Researcher: The binder covers a stretch of strands, with neighbouring loops and helices, on the [ribosomal protein bS18]-alanine N-acetyltransferase from Shewanella.

The target sequence is MSNIDSHFIVPLGVEHVTVMAKIENQAHTHPWSETGLKECFGPLYRVLGIKLQDGLLGFAIVQQIIDEATLLDICVAPDKQGSGFGSLLMQQLIDDAKDAGAVVLMLEVRQSNEAAKYLYEKAGFIESGRRKNYYPTDDGYEDAILMDLALS

The starting minibinder, of 63 residues, is MLFPEEIKEEYREKLRKAKTDKEALEVILELSAPPARPVWELFFRIDPGRFKRFLERIRKYLE

This is the structural model for those sequences.
Amino acid sequence: MSNIDSHFIVPLGVEHVTVMAKIENQAHTHPWSETGLKECFGPLYRVLGIKLQDGLLGFAIVQQIIDEATLLDICVAPDKQGSGFGSLLMQQLIDDAKDAGAVVLMLEVRQSNEAAKYLYEKAGFIESGRRKNYYPTDDGYEDAILMDLALS
Amino acid sequence: MLFPEEIKEEYREKLRKAKTDKEALEVILELSAPPARPVWELFFRIDPGRFKRFLERIRKYLE
Repeated sequence: MSNIDSHFIVPLGVEHVTVMAKIENQAHTHPWSETGLKECFGPLYRVLGIKLQDGLLGFAIVQQIIDEATLLDICVAPDKQGSGFGSLLMQQLIDDAKDAGAVVLMLEVRQSNEAAKYLYEKAGFIESGRRKNYYPTDDGYEDAILMDLALS
Repeated sequence: MLFPEEIKEEYREKLRKAKTDKEALEVILELSAPPARPVWELFFRIDPGRFKRFLERIRKYLE
């Protein structure tokens, strides 16, 4: 039985925040601070991790207020990308949001983040709007794109 | 789904008292972790009608 067959998805507690911050810094061009990650542990949030044995491979963070869910962050350690772990996290967070009564899952993504947009489009997210020149870049600005996935 | 009891009553009261959709947005921003705030701001700006319908559901929930 291969090690790939032993991966599993579990809720994460705040004790994982330091390792989450390491993955965040390695995986994202504009990483959140460790302090920002800590603020997402509370009654409005779900934090999922995908693990192999004792190692954290990736995580996702969802906020839900009543029936509106928001995917705040999803990342996989760079050396584990391309093996389907992001898609496994995505499917689980979608299923959890449905089970918790969400009617929609929304997110925002930078125009330039092609890898994330690909993952979201494969999961069925559709652009619902954009705000031009919302984010500064080194050379100017880029759009913020709002995407939605209908759950009900 | 839920405003669990650990969420301070002050935010629930502010939502009950908000007179405009923008006032309600400001409460949602305040109770949200900073990384969530851009998503809520974009939601309000891009689809204010759906945001208003969400607020109607919140108010019903808070009655």

Modeller: That surface mixes hydrophobic and charged side chains. All the structures and binding changes here are computed, not measured. Each candidate makes one replacement in the current lead, initially the starting design.

Researcher: How does F43N, in the binder's third helix, affect binding?

Modeller: Predicted binding suffers. Phenylalanine rests against the target's E68 and M106, which the smaller, polar asparagine only grazes. Binder E41 also loses its hydrogen bond to target Y134, and binder I58 its packing against target I66. The ring probably provides useful nonpolar bulk.

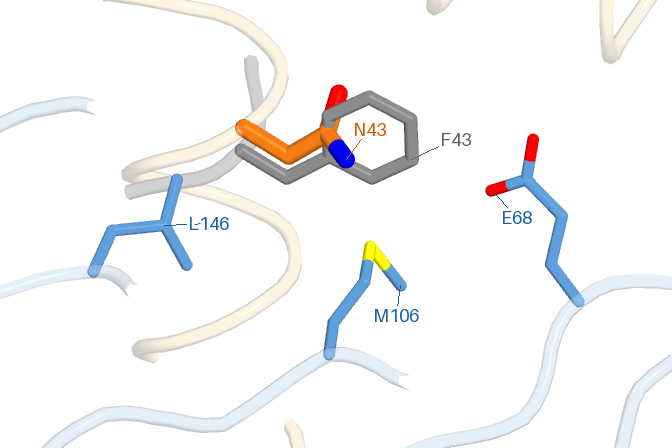
F43N beside target E68, M106 and L146, with the old side chain gray, the new one orange and target residues blue. Each close-up shows one of several predicted models, with close polar atoms joined by dashes; a bond that most other predictions lack is treated as absent in the text.

Researcher: Would L2F, in the binder's opening loop, bind less well than the current lead?

Modeller: No, about as well in the prediction, so leucine stays. It skims the target's L44 and I66, while phenylalanine forms a backbone-to-backbone hydrogen bond with I66 that brings no evident benefit.

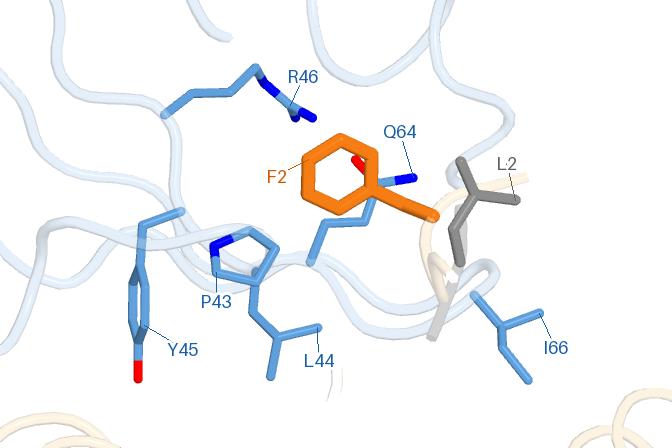
L2F near target P43, L44, Y45 and I66.

Researcher: Is the I58V candidate, altered in the fourth helix, worse at binding?

Modeller: No, the two are predicted to be comparable, and isoleucine stays. The shorter valine gives up most of the contact with target I66, suggesting that this particular contact contributes little.

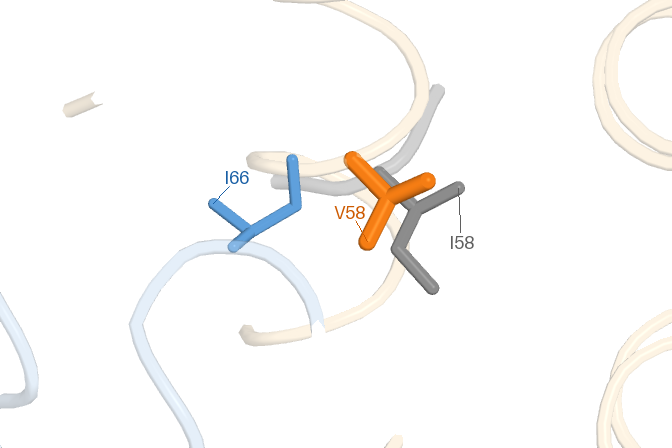
I58V beside target I66.

Researcher: Is F54L, in the same helix, expected to increase affinity?

Modeller: No, a decrease is expected. Phenylalanine spans the target's I65 and E68, while leucine keeps only E68. Binder I58 picks up contact with I65, but apparently cannot make up for the ring.

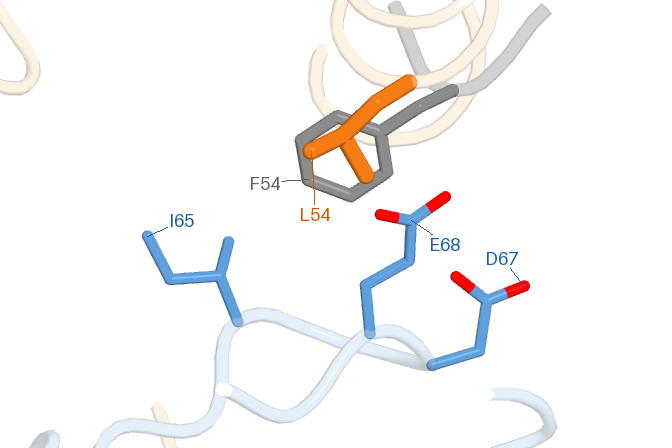
F54L with target I65, D67 and E68.

Researcher: Does S32W, in the loop before the third helix, reduce binding?

Modeller: Yes, predicted binding falls sharply. Serine hydrogen-bonds to target Q63. Tryptophan may be too bulky here, but the candidate cannot be placed reliably on the target, so its contacts are unknown.

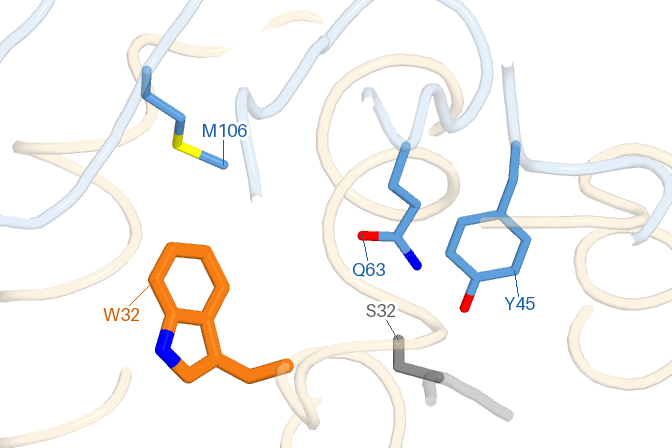
S32W laid onto the current lead's pose, near target Y45, Q63 and M106.

Researcher: What is the effect of L42F, in the third helix?

Modeller: It is unfavourable for modelled binding. Leucine lies against the target's E108, R131, Y134 and A144; phenylalanine keeps R131 but otherwise meets G129 and L146. Binder W40 trades target M106 for E68, and binder E41 and R45 lose their respective hydrogen bond and packing. The larger ring seems to unsettle its neighbours.

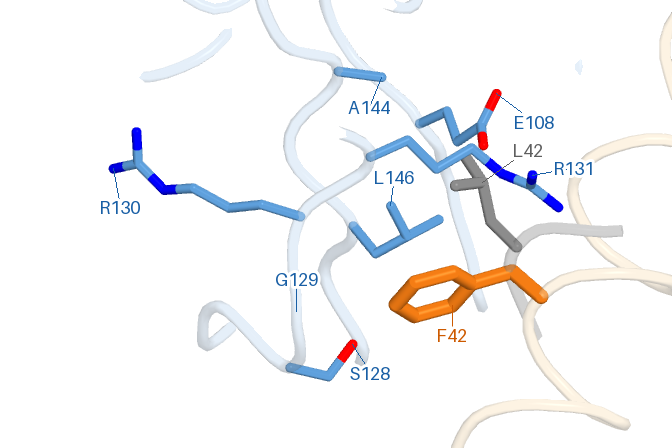
L42F among target E108, G129, R131, A144 and L146.

Researcher: Would S32N bind less well than the current lead?

Modeller: Yes, far less well by prediction. Asparagine preserves the hydrogen bond to target Q63, but neighbouring binder A33 stops packing against target Y45. With the tryptophan result, this suggests that the loop needs a small residue here, and that a hydrogen bond alone is insufficient.

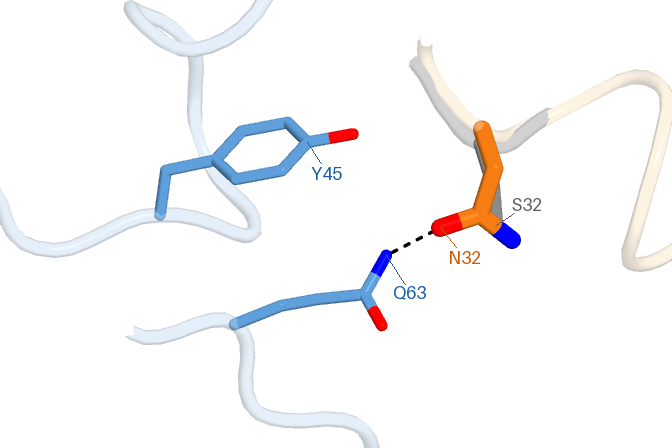
S32N beside target Y45 and Q63.

Researcher: Is P34L, at the start of the third helix, worse at binding?

Modeller: No, computed binding is similar, and proline stays. Its packing against target E39 gives way to a backbone hydrogen bond with that residue. This may offset the lost contacts of binder V39 with target M106 and binder E41 with target Y134.

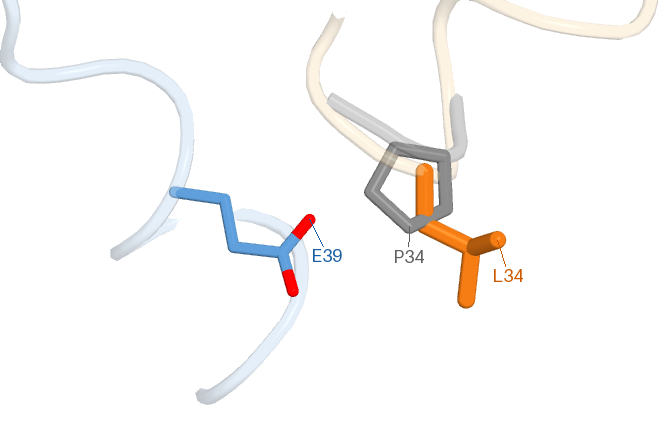
P34L beside target E39.

Researcher: Should we expect higher affinity from I46L, at the other end of that helix?

Modeller: Yes, an increase is expected, and this candidate becomes the current lead. Both side chains sit against the target's G129, R130 and L146, and binder D47 now approaches the similarly charged target D148, so the contacts don't explain the gain. Leucine's greater preference for helices might contribute.

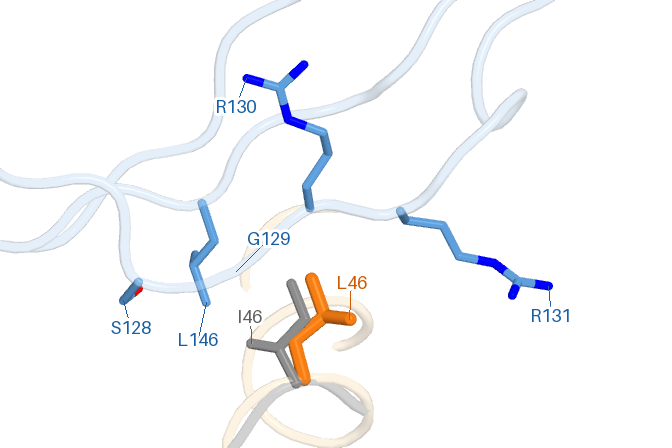
I46L with target G129, R130 and L146.

Researcher: Does A33S, in the loop before that helix, reduce binding?

Modeller: Yes, in the prediction it does. Serine retains alanine's packing against target E39 and Y45 and its backbone hydrogen bond to Y45. It adds a hydrogen bond to Y45, and binder P4 gains contact with target P43 and L44. These contacts leave the decline unexplained, though taking a hydroxyl out of water can cost more than its new bond repays.

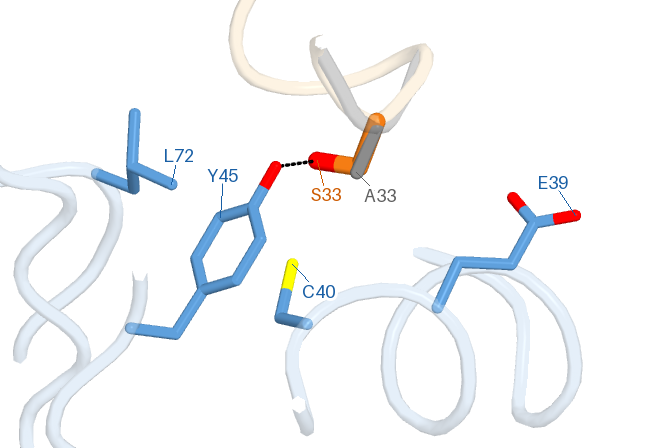
A33S near target E39, C40, Y45 and L72.

Researcher: How would you characterise A36I, in the third helix?

Modeller: Predicted binding suffers badly. Alanine touches target L72; isoleucine also reaches Q63 and T70, but binder A33 loses its packing against target Y45. The extra bulk probably keeps this part of the binder from seating properly.

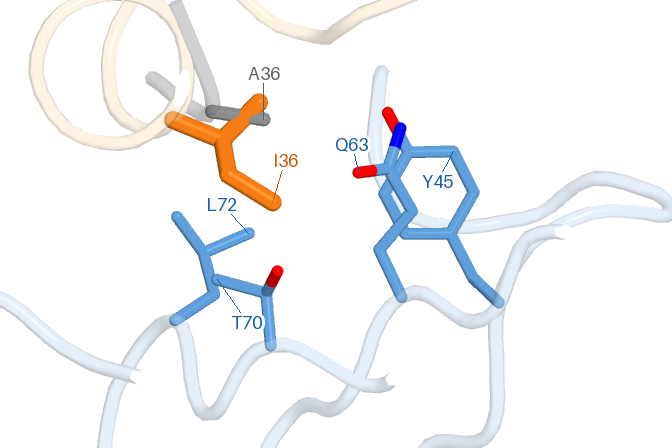
A36I among target Y45, Q63, T70 and L72.

Researcher: Would R45E, further along that helix, bind less well?

Modeller: No, it is predicted to bind better, and it joins I46L in the current lead. Arginine lies against target R131, putting positive charges together. Glutamate forms a salt bridge there instead, and binder L46 gains contact with R131 too. Turning repulsion into attraction is the likely benefit.

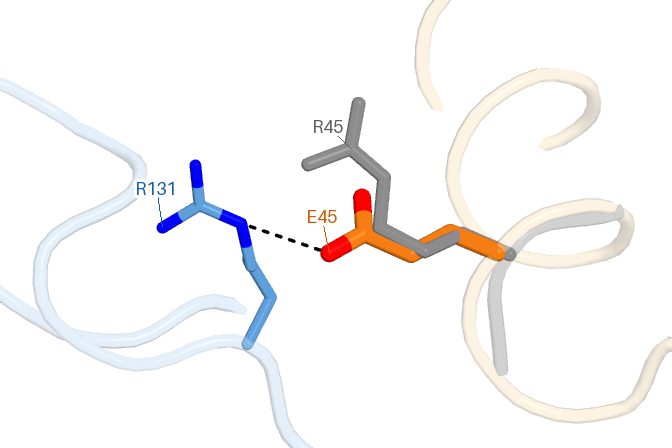
R45E beside target R131.

Researcher: Is P35K, early in the third helix, worse than the current lead?

Modeller: No, their modelled binding is comparable, so proline remains. It contacts the target's W32 and G36, while lysine keeps only W32. The nonpolar stem of lysine may be an adequate substitute against that ring.

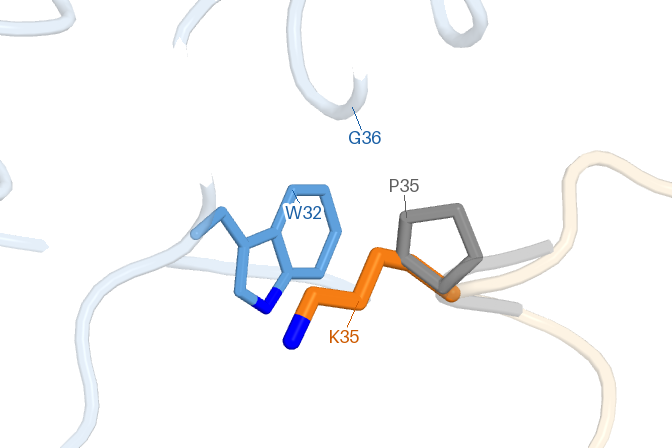
P35K with target W32 and G36.

Researcher: Is D47H, in the loop between the third and fourth helices, expected to raise affinity?

Modeller: No, it is expected to lower it. Histidine removes the like-charge pairing with target D148, and both touches and hydrogen-bonds to target S128. However, binder R50 loses contact with target V104. That loss may matter, but the contacts offer no clear explanation.

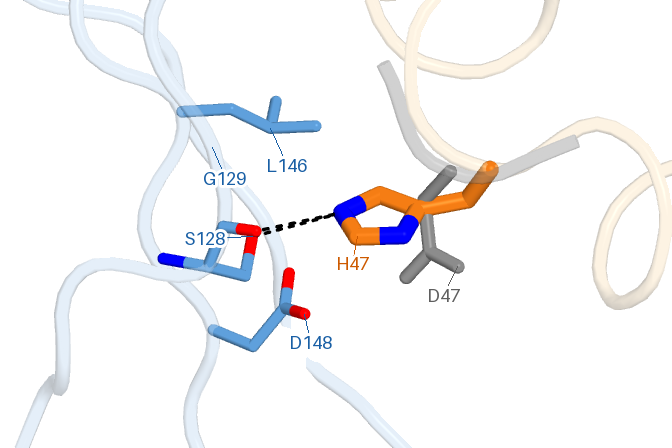
D47H near target S128, G129, L146 and D148.

Researcher: Does V39N, in the middle of the third helix, weaken binding?

Modeller: Yes, the predicted loss is large. Valine nestles against the target's T70, M106, L107 and E108. Asparagine instead hydrogen-bonds to E108 and Y134. Binder A33, P34 and P35 lose packing while A36 and P38 find new partners, suggesting that the nonpolar valine holds this helix in position.

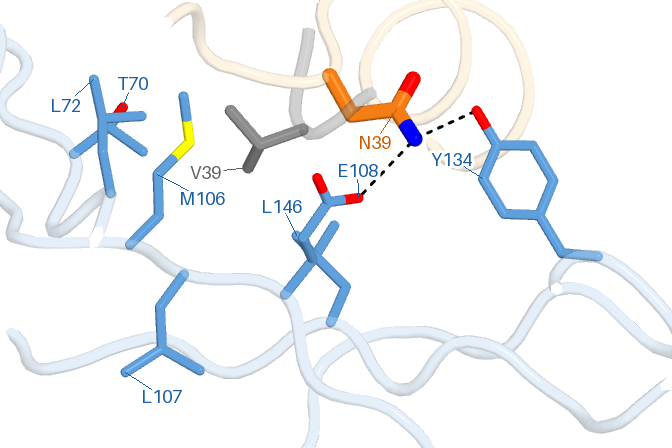
V39N among target T70, M106, L107, E108 and Y134.

Researcher: What does P34E do to binding?

Modeller: It is predicted to be strongly unfavourable. Proline rests against target E39, and no dependable bound arrangement emerges with glutamate. Since leucine is tolerated here, repulsion from E39 is a more plausible cause than losing proline, though that is an inference.

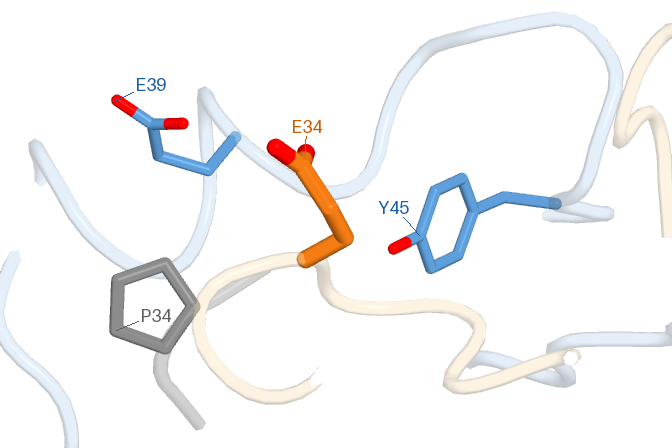
P34E laid onto the current lead's pose, near target E39 and Y45.

Researcher: Would R57A, in the fourth helix, bind less well than the current lead?

Modeller: Yes, less well as modelled. Arginine forms salt bridges with the target's D67 and E68, whereas alanine only brushes I66 and D67. The acidic patch probably benefits from a long, positively charged partner.

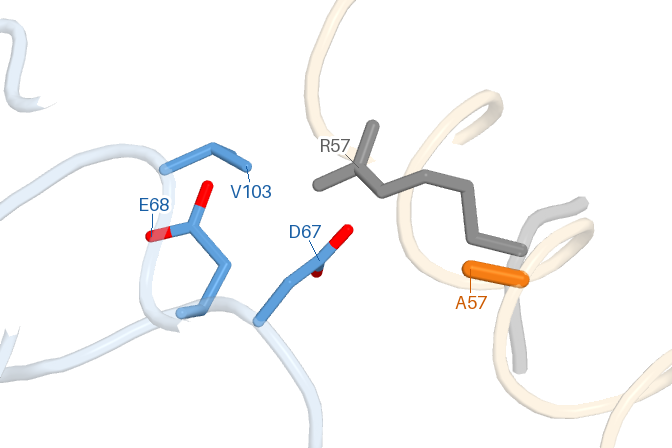
R57A with target D67, E68 and V103.

Researcher: Which design comes out best overall?

Modeller: The one carrying I46L and R45E. It is predicted to bind far better than the start, and its interface is modelled with confidence.

Its sequence is MLFPEEIKEEYREKLRKAKTDKEALEVILELSAPPARPVWELFFELDPGRFKRFLERIRKYLE

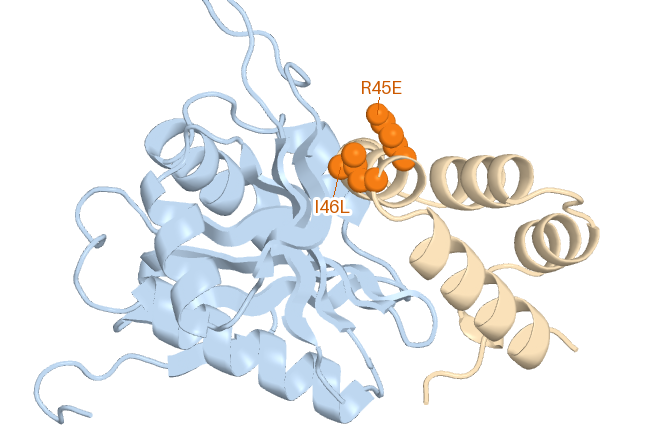
The whole final complex, with the target pale blue, the binder pale orange and the side chains from R45E and I46L as orange spheres.

Researcher: What does this target want from a binder?

Modeller: The predictions favour a third helix that lays well-fitted nonpolar side chains across the target's strands: valine at 39, leucine at 42 and 46, and phenylalanine at 43. On the fourth helix, they favour an aromatic ring at 54 reaching target I65. They also favour complementary charges, with binder E45 facing target R131 and binder R57 facing target D67 and E68. Binder W40 hydrogen-bonds to target Q63, and binder R50 pairs with target E68 and D148, but no replacement tests their importance.

Near the target's Y45, Q63 and L72, the predictions prefer small binder residues: serine at 32 and alanine at 33 and 36. Binder positions 2, 34, 35 and 58 allow some variation. The changes to avoid are extra bulk at 32, 36 or 42, negative charge at 34, and polar replacements at 33, 39 or 43. Added hydrogen bonds, as at 33, 39 and 47, are no guarantee of better predicted binding.